User: Which surface of the target, a Roadblock/LAMTOR2 domain-containing protein from an unclassified Amoebophrya, does this minibinder cover?

Target: MTDIFTYMDKLVAETDGLRSIAVADRDGVAVLRAPQAANLQMSDLQSEQILTTIFSLTTDQTTKVKLLGNCRSICLMHDDATVLQGNFGPLVITLNAQRQCHIAELTEVLQDLKEVLSQAKEVIAREIDNW

Starting binder: SKKKRKEVEIDFENGDKIKIIMDFDYDDDDLDVKVTVTVNGEEVPFDVEPSLLKILIALVVGEDKEIKMVLVTEFIKKLTLILKELEKN

In silico complex, binder last:
């Protein structure tokens, strides 16, 4: 799996209901995104940054409750979307899906993506420019 | 009537889950808000304070994404304090 961009584009295309994947730092600056080929509008970029910031703040707050430990993922089901977010090292993965998309399916996608990204983490660490 | 549901599910590395269900029911300018909080499937007591209710109403009716982000952050801060208080019991 040497071409992470092609894998992510394929993952979005083949997962029914999945609209986009973004991998970003905790400030919301995207490192990887799918689909890559689309011209993103400013509203789409703002939404990615907002969602990443919410995840970061929420995980920071819940870590303060000793009983709970570290947050693994957050799922937001609202309006016309289901959004699943999780940590990957210092990065945040955000899956944006249609409201009807099942959480269990998104959770599998998140786990599969994490495994592929683990194999590609050296490439990710070196190359950040083209988002 | 118009009904909206917003759900947040938080999974933790130790296997614990918190689920927050917010049900909004609009009827002729009346807004009913019901908040259900569960920890590992068991409902916990959760009183909606007036300041928290204001945040929830603004999340439903607001259109400004930046304001919504601030409101979500304030909601999570208040929820964390409530959960921390329950931890002491």
């Amino acid at each position: 799996m040497t071409d992470i961009f092609t894998y992510m584009d394929k993952l979005v295309a083949e997962t029914d209901g999945l609209r986009s994947i973004a991998v970003a730092d905790r400030d919301g600056v995207a490192v990887l995104r799918a689909p890559q080929a689309a011209n993103l509008q400013m509203s789409d970029l703002q939404s990615e940054q907002i969602l990443t910031t919410i995840f970061s703040l929420t995980t920071d707050q819940t870590t303060k409750v000793k009983l709970l430990g570290n947050c693994r993922s957050i799922c937001l089901m609202h309006d016309d979307a289901t959004v699943l977010q999780g940590n990957f090292g210092p990065l945040v993965i955000t899956l944006n899906a249609q409201r009807q998309c099942h959480i269990a399916e998104l959770t599998e996608v998140l786990q599969d993506l994490k495994e592929v990204l683990s194999q590609a983490k050296e490439v990710i660490a070196r190359e950040i420019d083209n988002w | 009537s118009k009904k909206k549901r917003k759900e947040v599910e938080i999974d933790f590395e130790n296997g614990d889950k918190i689920k927050i269900i917010m049900d909004f029911d609009y009827d002729d300018d009346d807004l009913d808000v019901k908040v259900t909080v569960t920890v590992n499937g068991e409902e916990v007591p959760f009183d909606v304070e007036p300041s928290l209710l204001k945040i929830l109403i603004a999340l439903v009716v607001g259109e400004d994404k930046e304001i919504k982000m601030v409101l979500v952050t304030e909601f999570i801060k208040k929820l964390t304090l409530i959960l921390k208080e329950l931890e002491k019991n």

Advisor: It covers a strand edge, a neighboring helical face and the loop between them. The binder's first strand pairs with that edge, while its second helix crosses the helical face. All structures and binding effects here are computed, and only experiments could confirm them.

User: What is the expected outcome of the binder swaps E7→D and E13→P?

Advisor: Binding is likely impaired relative to the start, and the placement becomes uncertain. Originally, strand residue E7 and loop residue E13 make backbone hydrogen bonds with target M77 and N70. Proline lacks an amide hydrogen and aspartate favors strands poorly, so either could disturb the pairing.

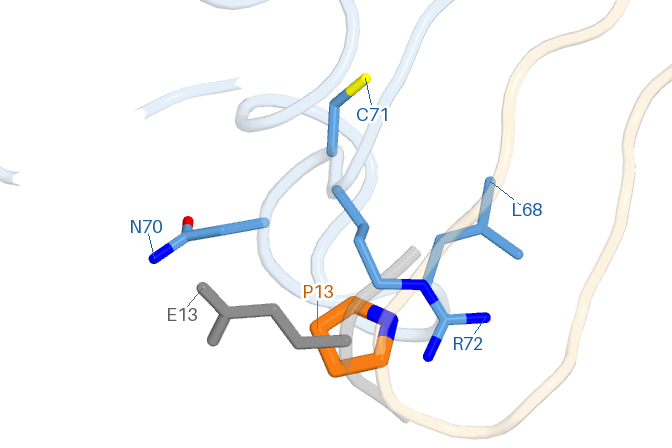
E13→P near target N70 and R72, with the old side chain gray, the new orange and target residues blue throughout. Throughout, dashed lines are the polar contacts of just the one model drawn; the description keeps to bonds found in a majority of the models.

User: Which is predicted to bind tighter, the start or a variant with E7→D, E13→V, M69→S and L83→Q?

Advisor: The start; the variant finds no reliable position. Besides altering both pairing residues, it puts polar groups in place of helical M69, which lay against target I50 and T53, and L83, which grazed target V65 and L68. No single swap can be blamed.

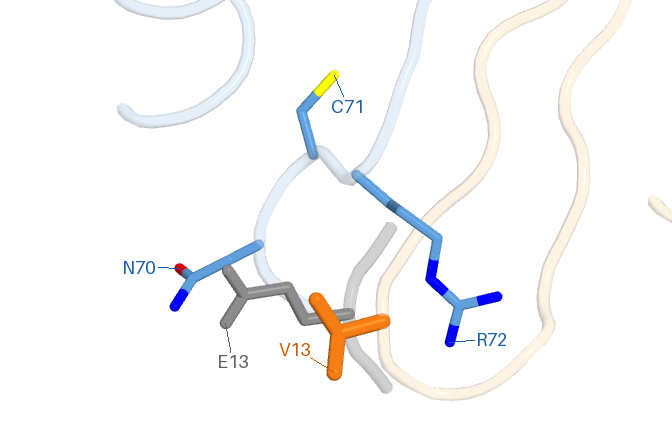
E13→V beside target N70, C71 and R72.

User: How does F12→H with I18→F stack up?

Advisor: Behind the start in predicted binding, with no dependable placement. Strand residue F12 nestled among target T62, L68, N70 and C71, and second-strand I18 also met that leucine. Histidine may be too polar here, or phenylalanine too bulky at 18.

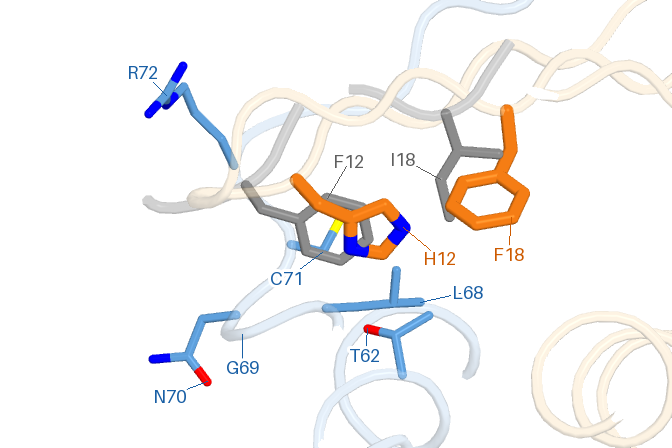
F12→H and I18→F near target T62, L68 and C71.

User: What should I expect from K4→Y, F12→K and I76→Y?

Advisor: Binding is likely much impaired, and no clear complex emerges. Strand residue K4 only brushed target D79, while helical I76 met target T58 and Q61. Burying a charge in place of F12 is a plausible cause, though not isolated.

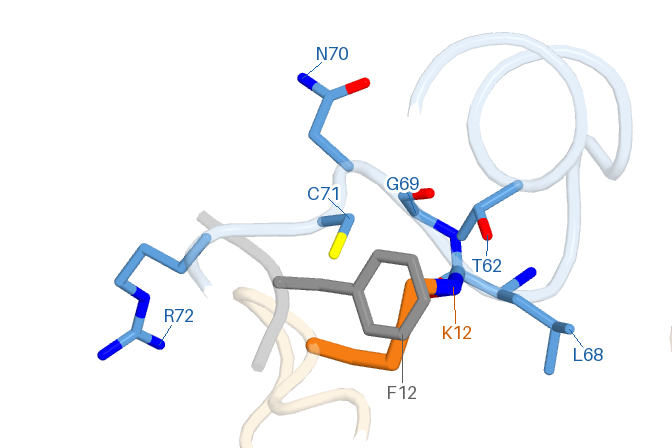
F12→K among target T62, L68 and C71.

User: Which is favored, the start or D11→T with K84→E?

Advisor: The variant is predicted to bind tighter and becomes the best design so far. T11 keeps the backbone bonds to target R72 and S73 but loses aspartate's additional bond to that serine. Helical position 84 still just skims target V65. Threonine's preference for strands may help, since the contacts show no gain.

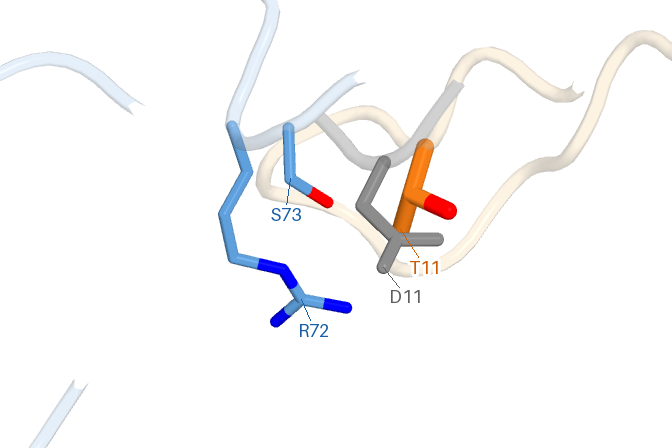
D11→T opposite target R72 and S73.

User: Where do E7→D, E9→Q and E13→N place?

Advisor: Behind the best design so far, by prediction. Their backbone bonds to target M77, C75 and N70 survive, but binder K6 loses target H78 and binder K65 loses target I50. Preserved pairing apparently isn't enough.

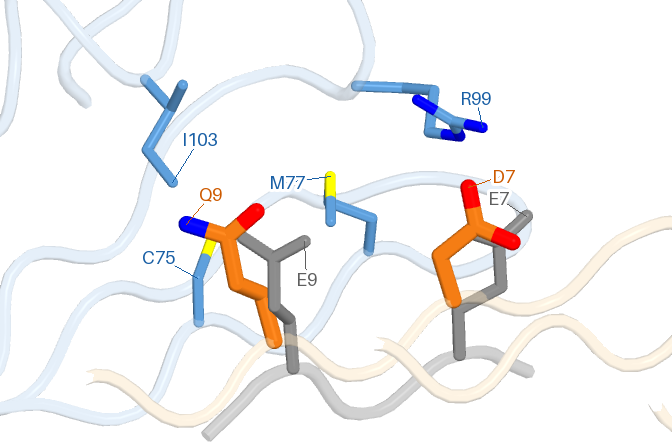
E7→D and E9→Q near target C75, M77 and R99.

User: What is expected of E13→G with V70→I?

Advisor: Likely weaker binding, with an unresolved placement. Helical V70 had no lasting target contact, whereas E13 lay against target N70 and R72. Glycine removes that side chain and may loosen the loop.

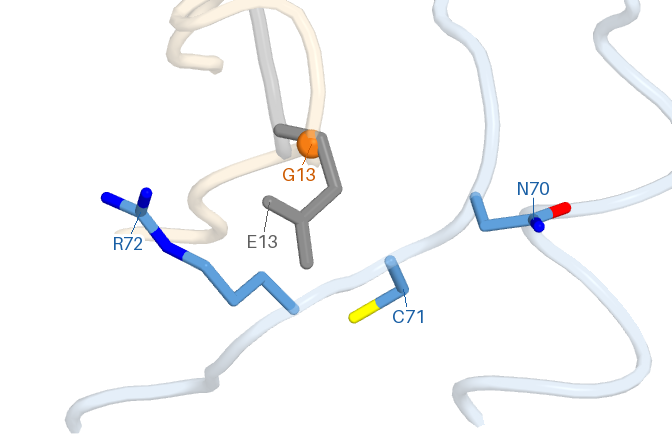
E13→G beside target N70 and R72.

User: Which binds tighter, the K65→Y variant or the best design so far?

Advisor: Neither; the predictions look equivalent, so lysine stays. On the binder's helix, it hydrogen-bonded to target Q49 and touched I50. Tyrosine holds neither contact, suggesting they contribute little.

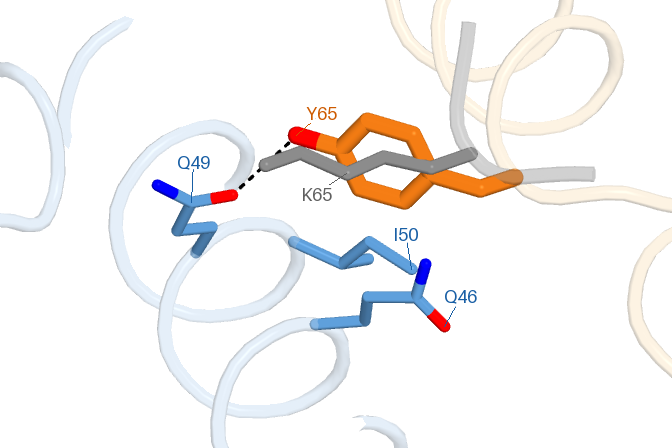
K65→Y near target Q46, Q49 and I50.

User: How does I76→Y fare alone?

Advisor: It falls behind in predicted binding. Isoleucine met target T58 and Q61; tyrosine meets I54 and T58 instead, and binder K6 loses target H78. The large polar ring may fit poorly between the helices.

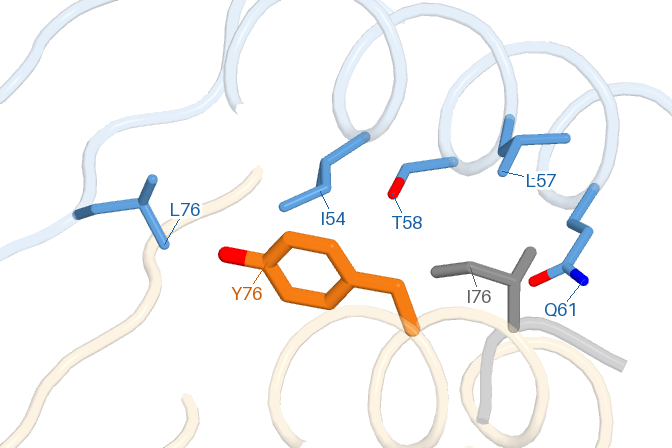
I76→Y facing target I54, T58 and Q61.

User: What is the outlook for E7→R?

Advisor: Binding is likely impaired. The binder no longer settles convincingly, leaving its pairing with target M77 in doubt. Repulsion from nearby target R99 is one possible reason.

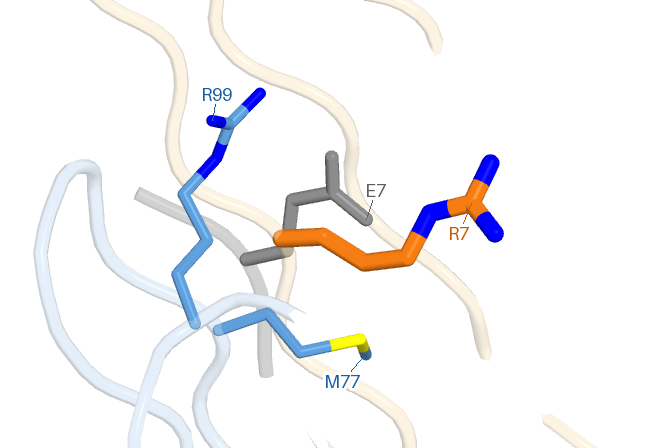
E7→R near target M77 and R99.

User: Which is favored, I10→T with I76→R or the best design so far?

Advisor: The best design so far, by a wide predicted margin; the variant has no trustworthy placement. Strand residue I10 rested against target T58 and I74, and binder I76 shared that threonine. Adding a hydroxyl and a charge probably spoils this hydrophobic meeting of strand and helix.

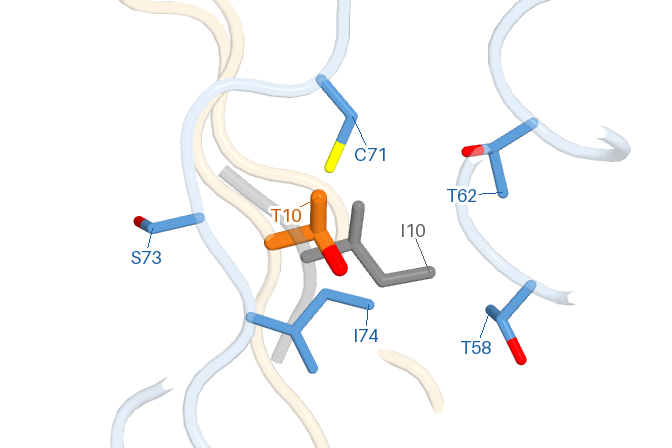
I10→T near target T58, T62 and I74.

User: How does L83→M compare?

Advisor: It trails in predicted binding. Leucine lightly touched target T62 and V65, while methionine reaches target L68. The contacts alone don't explain the decline.

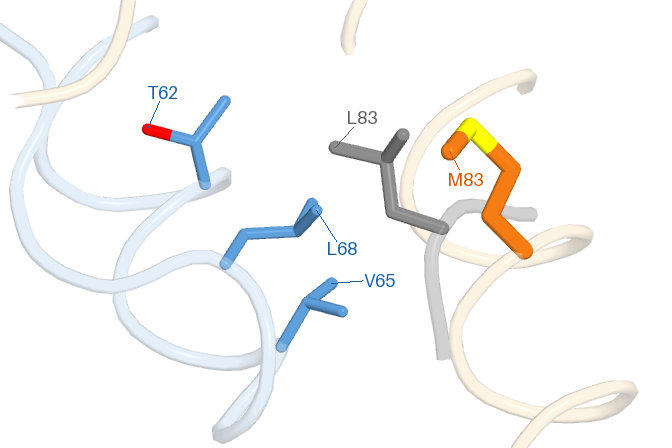
L83→M near target T62, V65 and L68.

User: What should K6→W with E7→I do?

Advisor: Likely improve binding, and both are carried forward. Strand residue K6 touched target H78; tryptophan covers that histidine and D79, hydrogen-bonding to the latter. I7 retains the pairing with target M77, and its branched, nonpolar side chain may suit both strand and methionine. The credit can't be divided.

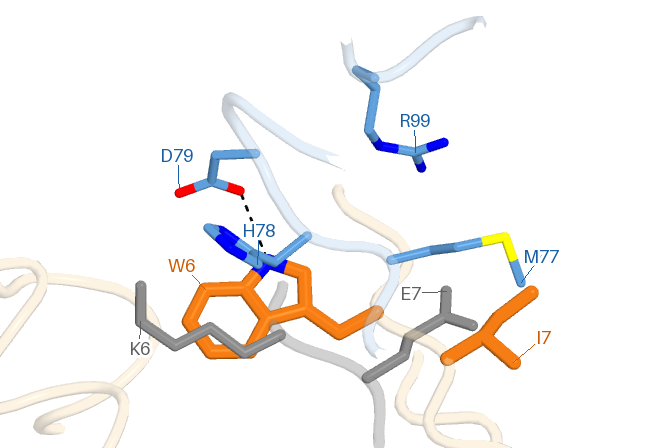
K6→W and E7→I beside target M77, H78 and D79.

User: Which wins, the best design so far or V39→I, I76→L and T80→F?

Advisor: The variant, in predicted binding, so all three stay. Helical T80 hardly reached the target, whereas phenylalanine lies against target T58, Q61 and T62, plausibly filling spare room. Binder position 76 loosens its hold on target T58, and third-strand 39 remains out of contact.

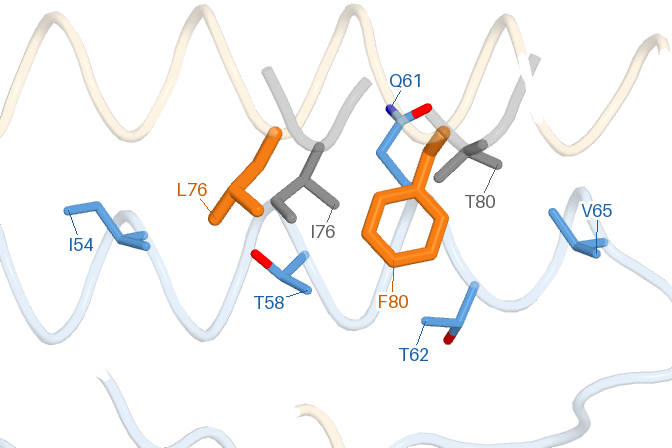
T80→F and I76→L facing target I54, T58, Q61 and T62.

User: Where does E66→N land?

Advisor: Ahead in predicted binding, and it is kept. On the binder's helix, glutamate touched only target I50. Asparagine also meets target Q46 and hydrogen-bonds to S47 and the S43 backbone. Its amide can both donate and accept, which seems to suit this polar patch.

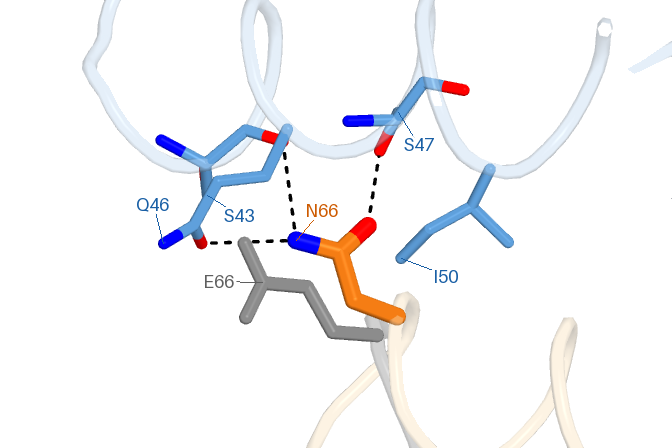
E66→N among target S43, Q46, S47 and I50.

User: What is expected of I18→H with E87→N?

Advisor: Likely far weaker binding. H18 gives up isoleucine's contact with target L68. E87, at the helix end, lay along target V65 to L67 and bonded to the backbone of K66 and L67; the shorter asparagine only grazes this loop. Either loss could matter.

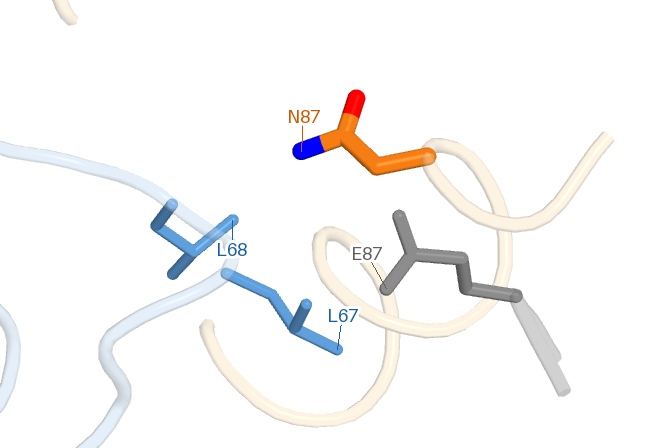
E87→N near target L67 and L68, with the old binder laid onto the new pose.

User: Which binds tighter, the L81→D variant or the best design so far?

Advisor: The variant is predicted to, and takes over. Helical L81 had no persistent target contact, while aspartate forms a salt bridge with target K64. That charge pairing probably explains the gain.

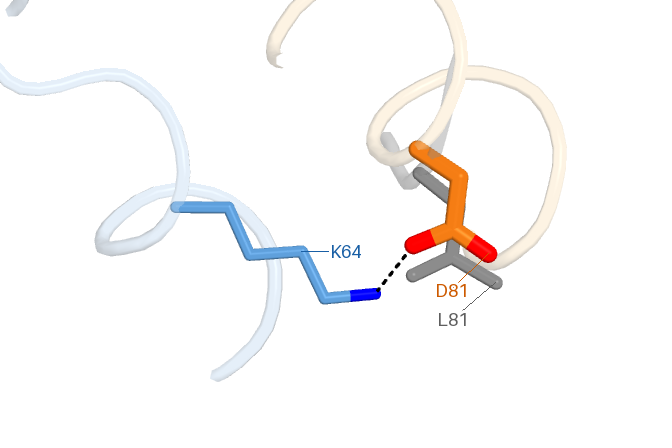
L81→D beside target K64.

User: How does K77→E stack up?

Advisor: Roughly level in predicted binding, so lysine remains. Either side chain on the binder's helix touches target Q61, suggesting charge matters little here. A salt bridge appears between binder E13 and target R72, without a net benefit.

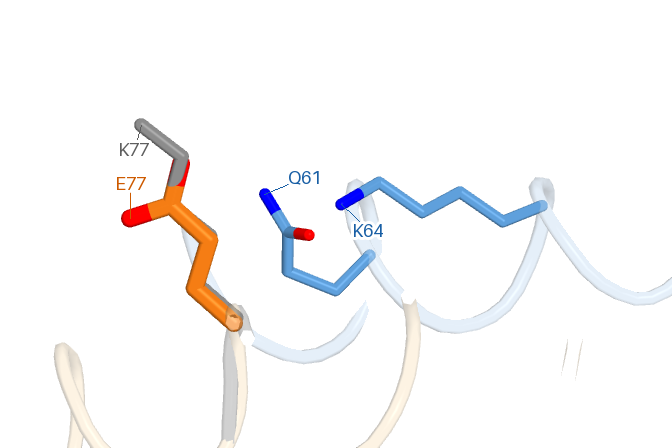
K77→E near target Q61 and K64.

User: What is the outlook for E9→L, D30→S, V72→L and T73→K?

Advisor: Binding likely improves, and all are kept. In the binder's helix, L72 reaches target L76, which valine missed. K73 retains threonine's contacts with target I54 and L57 and adds a hydrogen bond to T53. Strand residue L9 still pairs with target C75, and S30 stays out of contact. Longer helical side chains may help, though none is tested alone.

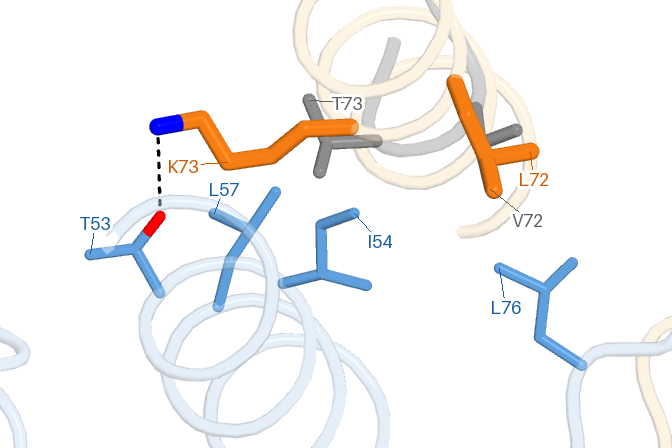
T73→K and V72→L near target T53, I54, L57 and L76.

User: Which design is best overall, and what does this target want?

Advisor: This one, predicted to bind far better than the start: SKKKRWIVLITFENGDKIKIIMDFDYDDDSLDVKVTVTINGEEVPFDVEPSLLKILIALVVGEDKNIKMVLLKEFLKKLFDILEELEKN

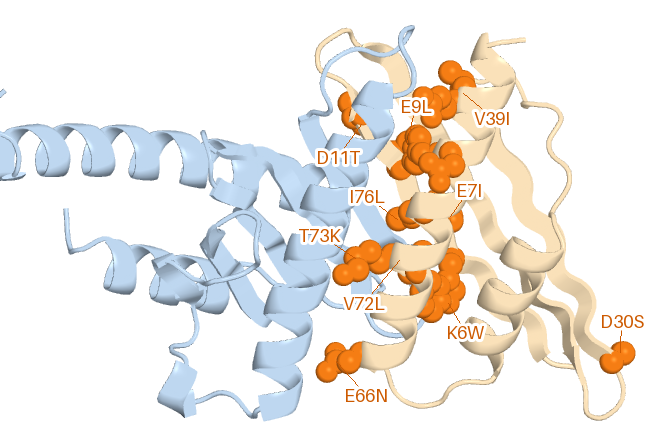
The final complex, target pale blue and binder pale orange, with changed side chains as orange spheres.

The predictions favor backbone pairing from binder positions 7, 9, 11 and 13 to the target's strand edge. Nonpolar I10, F12 and I18 cover target I74 and L68, while W6 meets target H78 and D79. On the binder's helix, they favor hydrophobic M69 and L72, aromatic F80 and long K73 against the target's helix and strand. Polar anchors flank these: N66 for target S43 and S47, D81 for target K64, and E87 for the target's loop backbone.

They disfavor arginine at binder position 7, tyrosine at 76 and methionine at 83. Replacing E13, shortening E87 or making 10, 12 or 18 polar also looks risky, although those swaps only appear in combinations.